# A nanobody against a bacterial sigma factor

How can a binder cover oily helical surfaces while satisfying the charged side chains among them? That is the problem at this site on an RNA polymerase sigma factor from Eubacteriales. All complexes here are computed models, and all binding outcomes are predictions drawn from them.

Target sequence: MMECDLILQAQNGNTEAMNRLIIHYYPMVFAFFYRNTNQYHQSKDLTQEVFIKMVVAISKYRPQSKFKSWLFTIASNHLKNYYRSRSRHPEPAELEENIPASFDEAEEIAVRNDIRDALLELPREQKEVIILHYYQEFSFREIAEITGENESTLKARARYGLNKLRSKWGGS

Starting nanobody: DVQLQESGGGLVQAGGSLRLSCAASGSILNFDTLGWWRQAPGKEREFVARITIIGITKLADSVKGRFTISIDSAENTLALQMNRLKPEDTAVYYCFASFLRQYWGQGTQVTVSS

Residues are numbered sequentially along each chain, not by an antibody scheme. Each variant is built on and compared with the current lead, the best design so far.

## The CDR3 loop and its partners

Is Phe99→Ile + Leu100→Val predicted to make the nanobody less effective at binding? Yes, far less. Both original CDR3 residues rest against target Phe30 and Tyr34, with Phe99 also reaching target Ala31 and Arg35. The variant cannot be placed reliably, so its contacts are unknown, but smaller, β-branched side chains may fill this aromatic patch poorly. The starting design remains the current lead.

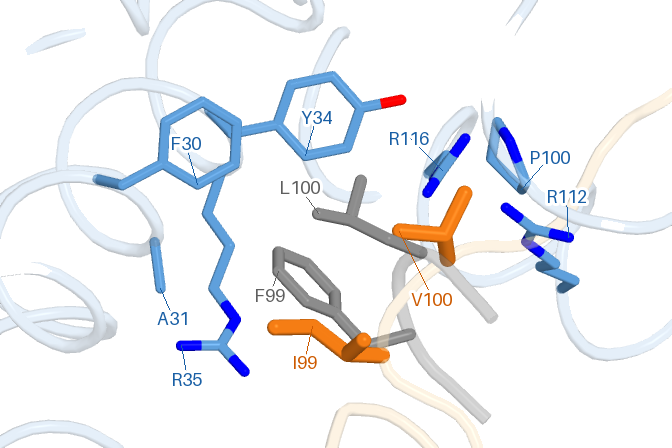
Phe99→Ile + Leu100→Val is overlaid on the earlier complex near target Phe30 and Tyr34, with old side chains gray, new ones orange and target residues blue. Here and below, any dashes link polar atoms that lie close in one sampled model; a bond that most other predictions lack is treated as absent in the text.

Does Phe96→Gln + Ser98→Met help or harm predicted binding? Neither, really. Binder position 96 gives up its contact with target Phe103, while Met98 finds target Val111. One nonpolar contact may offset the other, and neither change is kept.

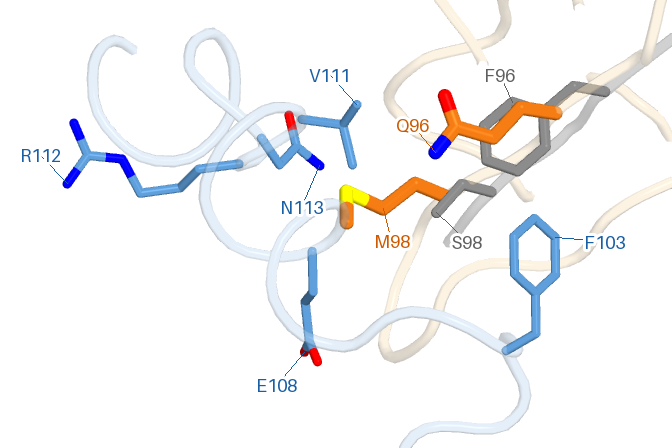
Phe96→Gln + Ser98→Met is shown with target Phe103 and Val111.

Would Asn30→Phe + Gln102→Arg leave modelled binding unaffected? No, it would rise. In CDR1, the new ring lies against target Pro27 and Ala31, and the backbone keeps its hydrogen bond to target Arg35. Binder Arg102 trades glutamine's contacts with target Phe103 for salt bridges to Glu107 and Glu108. Added burial or charge pairing may outweigh the backbone hydrogen bonds lost at binder positions 29 and 31. Both changes are carried forward.

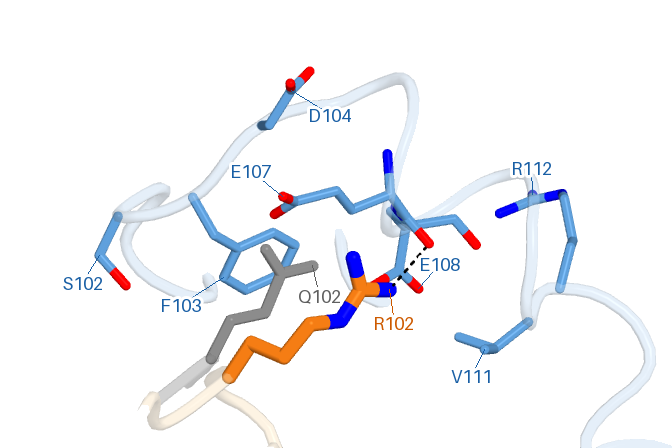
Gln102→Arg is shown with target Phe103, Glu107 and Glu108.

## CDR1 and CDR2 around the target's paired tyrosines

What is the net predicted effect of Ile53→Pro + Ile54→Leu on the current lead? A gain in binding. Binder Pro53 keeps the contact with target Tyr135. Leu54 stays against target Tyr134 and Leu162 but exchanges Ile115 and Leu165 for Ile130 and Tyr135. Proline may stiffen CDR2, or leucine may suit this hydrophobic pocket better. Both are kept.

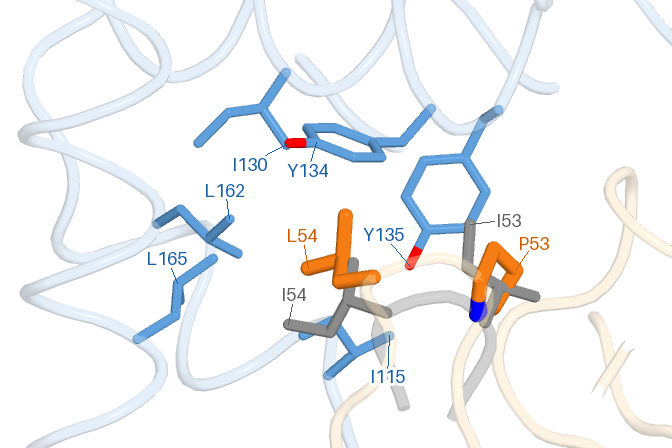
Ile53→Pro + Ile54→Leu is shown with target Ile130, Tyr134 and Tyr135.

Is the Phe31→Leu + Arg50→Ser + Pro53→Tyr variant computed to bind worse than the current lead? Yes, far worse. Serine cannot reproduce binder Arg50's salt bridge to target Asp114 and offers target Trp169 less surface, while tyrosine may crowd target Tyr135. Binder Phe31 only grazes the target to begin with. No dependable model of the variant is available to separate these effects, and it is dropped.

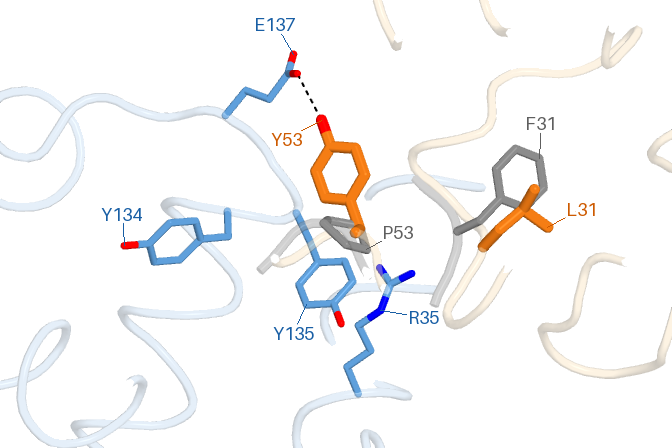
Phe31→Leu + Pro53→Tyr is shown with target Arg35 and Tyr135.

Would one expect Leu29→Arg + Phe31→Trp to weaken binding? No, better binding is expected. Binder Arg29 retains leucine's contact with target Glu137 and adds a hydrogen bond to the backbone of target Tyr134. Trp31, like the phenylalanine before it, only brushes target Arg35 and Tyr135. The new bond may contribute, but the changes come together, and both enter the current lead.

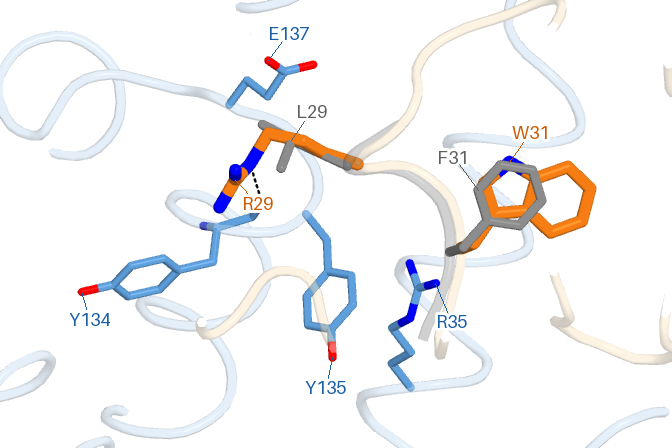
Leu29→Arg + Phe31→Trp is shown with target Tyr134, Tyr135 and Glu137.

## The aromatic patch and the acidic residues

Does Phe30→Val + Phe99→Tyr make the binder less effective in the models? Yes, much less. Binder Val30 keeps its backbone bond but loses target Pro27 and Ala31. Tyr99 stays on the aromatic patch, leaves target Arg35 and bonds through its backbone to target Arg116, as the whole nanobody shifts. The lost ring, the added hydroxyl or both may be responsible. Neither change is kept.

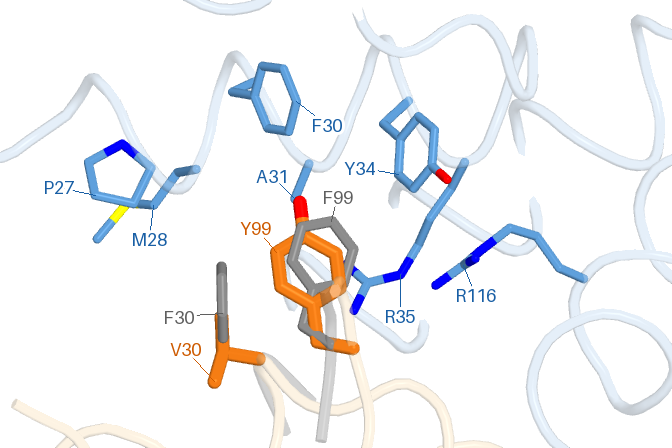
Phe30→Val + Phe99→Tyr is shown with target Pro27, Ala31, Tyr34 and Arg35.

Is Arg29→Ala + Arg102→Gln predicted to help or harm binding? Neither, really. Binder Ala29 loses the bond to target Tyr134 but still touches target Glu137. Gln102 loses the salt bridge to target Glu107 yet keeps a hydrogen bond to its backbone. Neither arginine appears essential, although a salt bridge gained between binder Arg50 and target Asp114 may compensate. The current lead stands.

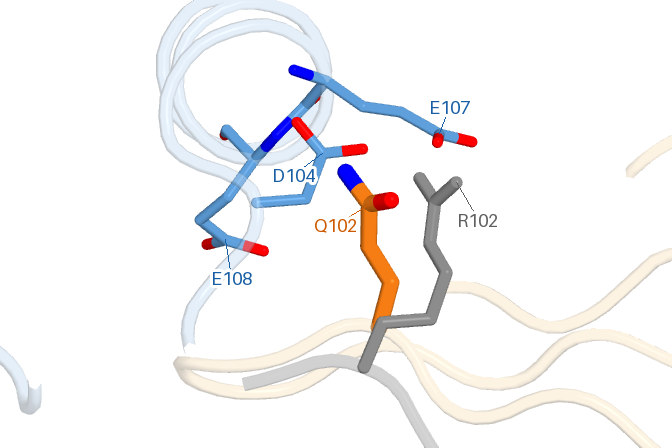
Arg102→Gln is shown with target Asp104, Glu107 and Glu108.

Is it true that Thr57→Leu + Phe99→Leu would leave predicted binding unaffected? No, it would drop sharply. Binder position 57 hardly engages the target in either form. Leu99 loses the ring's packing against target Phe30, Ala31, Tyr34 and Arg35, making only a backbone bond to target Arg116. Hydrophobicity alone seems insufficient here, and the variant is discarded.

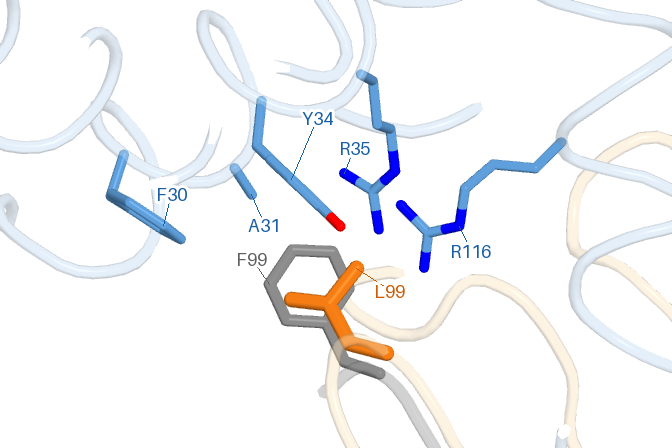
Phe99→Leu is shown with target Phe30, Ala31, Tyr34 and Arg35.

## The charge pair at target Arg35

What net effect is computed for Asp32→Glu + Arg101→Thr? A loss in binding. Binder Glu32 preserves the salt bridge to target Arg35, and Thr101 skims target Pro100 where arginine has no lasting partner. The contacts do not clearly explain the loss, though glutamate's extra length may fit less comfortably. The current lead is unchanged.

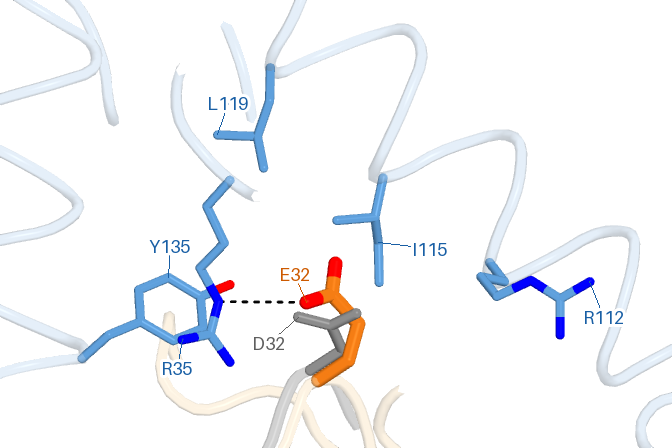
Asp32→Glu is shown with target Arg35 and Tyr135.

Is the Asp32→Ser + Arg101→Gly variant a worse predicted binder than the current lead? Yes, by a wide margin. Binder Ser32 replaces the salt bridge to target Arg35 with a hydrogen bond and adds a backbone bond to target Tyr135. These may not make up for the missing charge. Gly101 has no steady contact but could loosen CDR3. Both changes are dropped.

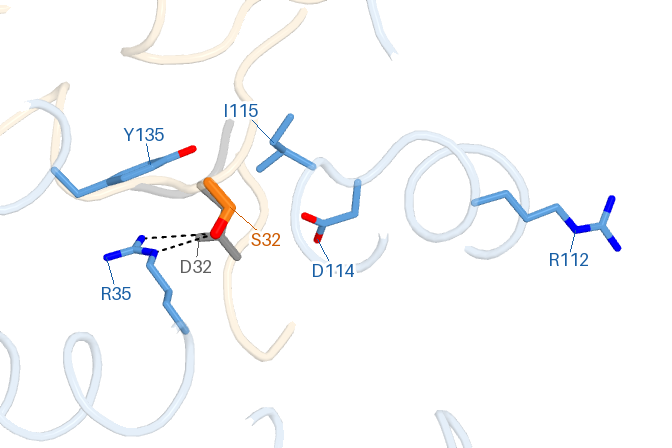
Asp32→Ser is shown with target Arg35 and Tyr135.

Is the Asp32→Thr + Pro53→Trp variant expected to bind less well than the current lead? Yes, far weaker binding is predicted. Threonine removes the charge facing target Arg35, and tryptophan puts a bulky ring where compact proline meets target Tyr135. Either could disrupt the fit, but the variant settles into no trustworthy arrangement and is set aside.

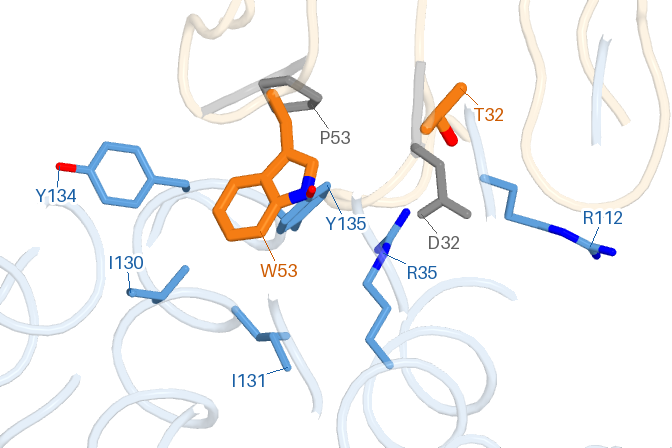
Asp32→Thr + Pro53→Trp is overlaid on the earlier complex near target Arg35, Tyr134 and Tyr135.

## Nonpolar contacts of CDR2 and CDR1

Is Ile56→Leu + Arg101→Asn expected to make binding less effective? No, about equally effective. Binder Leu56 stays on target Trp169 and swaps target Leu165 for Arg166, while Asn101 makes only glancing contact. This tolerance at 101 hints that position 32 matters more in the earlier pairings. The current lead stays.

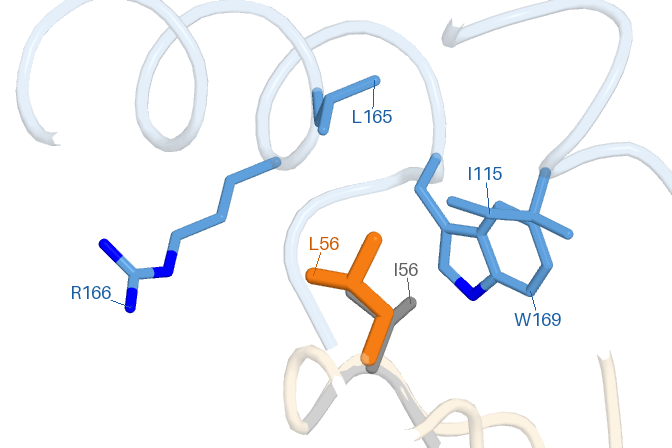
Ile56→Leu is shown with target Leu165, Arg166 and Trp169.

Does Trp31→Phe + Leu54→Met + Ser98→Asp help or harm modelled binding? It helps. Binder Met54 touches the same pocket residues as leucine, Phe31 remains marginal, and Asp98 has no stable partner. Nearby, binder Asp32 gains a backbone bond to target Tyr135, and Pro53 reaches target Tyr134. Flexible methionine may let the loops settle closer, but the contacts single out no cause. All three changes are kept.

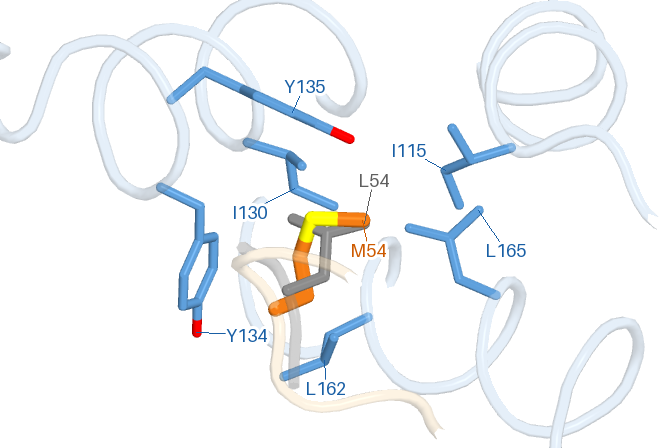
Leu54→Met is shown with target Ile115, Ile130, Tyr134, Tyr135 and Leu162.

Would Phe30→Leu + Thr57→Ser leave computed binding as it is? No, it would drop. Binder Leu30 keeps target Pro27 and the backbone bond to target Arg35 but exchanges Ala31 for Met28. Position 57 stays peripheral. A flat ring may cover this helix face better, and neither change is adopted.

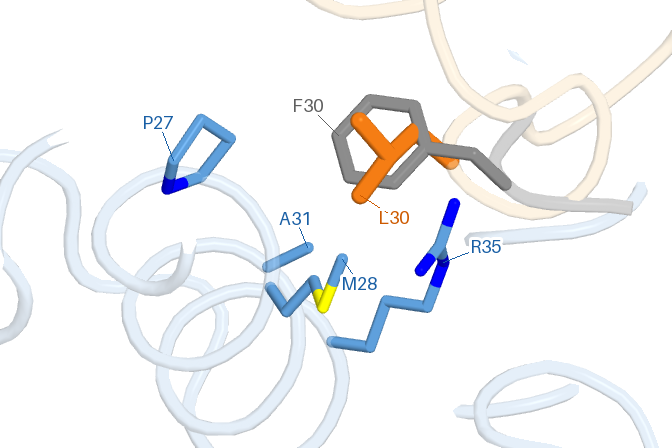
Phe30→Leu is shown with target Pro27, Met28 and Ala31.

What is the net predicted effect of Thr33→Ser + Pro53→Ile? A loss in binding. Binder Ile53 still meets target Tyr134 and Tyr135, and position 33 touches only lightly either way. However, hydrogen bonds from binder Ser27 to target Glu137 and from binder Asp32 to target Tyr135 disappear, despite some gains elsewhere. Proline may help hold the loops in position. The variant is not kept.

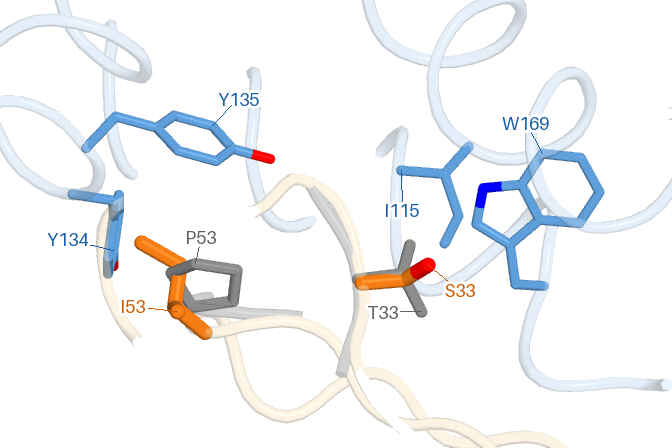
Thr33→Ser + Pro53→Ile is shown with target Ile115, Tyr134 and Tyr135.

## The whole interface

The best design is the Trp31→Phe + Leu54→Met + Ser98→Asp variant, predicted to bind far better than the start and with a confidently modelled interface. It differs from the start by Leu29→Arg + Asn30→Phe + Ile53→Pro + Ile54→Met + Ser98→Asp + Gln102→Arg.

Final sequence: DVQLQESGGGLVQAGGSLRLSCAASGSIRFFDTLGWWRQAPGKEREFVARITPMGITKLADSVKGRFTISIDSAENTLALQMNRLKPEDTAVYYCFADFLRRYWGQGTQVTVSS

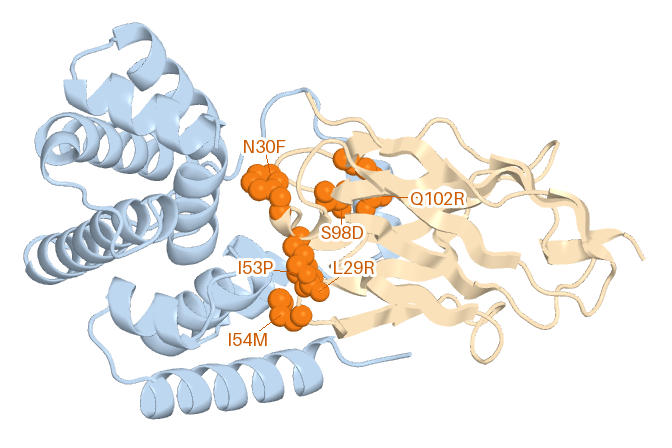
The final complex shows the target in pale blue and the binder in pale orange, with side chains that differ from the start as orange spheres.

The predictions favor phenylalanine at binder position 99, against target Phe30 and Tyr34, and another at binder position 30, over target Pro27 and Ala31. They favor a short acid, Asp32, opposite target Arg35. In CDR2 they favor compact Pro53 beside the target's tyrosines, methionine or leucine at 54 in the hydrophobic pocket, and Arg50 with an aliphatic residue at 56 against target Trp169. Binder positions 29, 101 and 102 appear more forgiving.

Because changes always come in groups, each preference is an inference. With that caution, the models argue against aliphatic replacements at binder positions 30 and 99, a hydroxyl on the ring at 99, a longer or uncharged side chain at 32, and bulky aromatics at 53.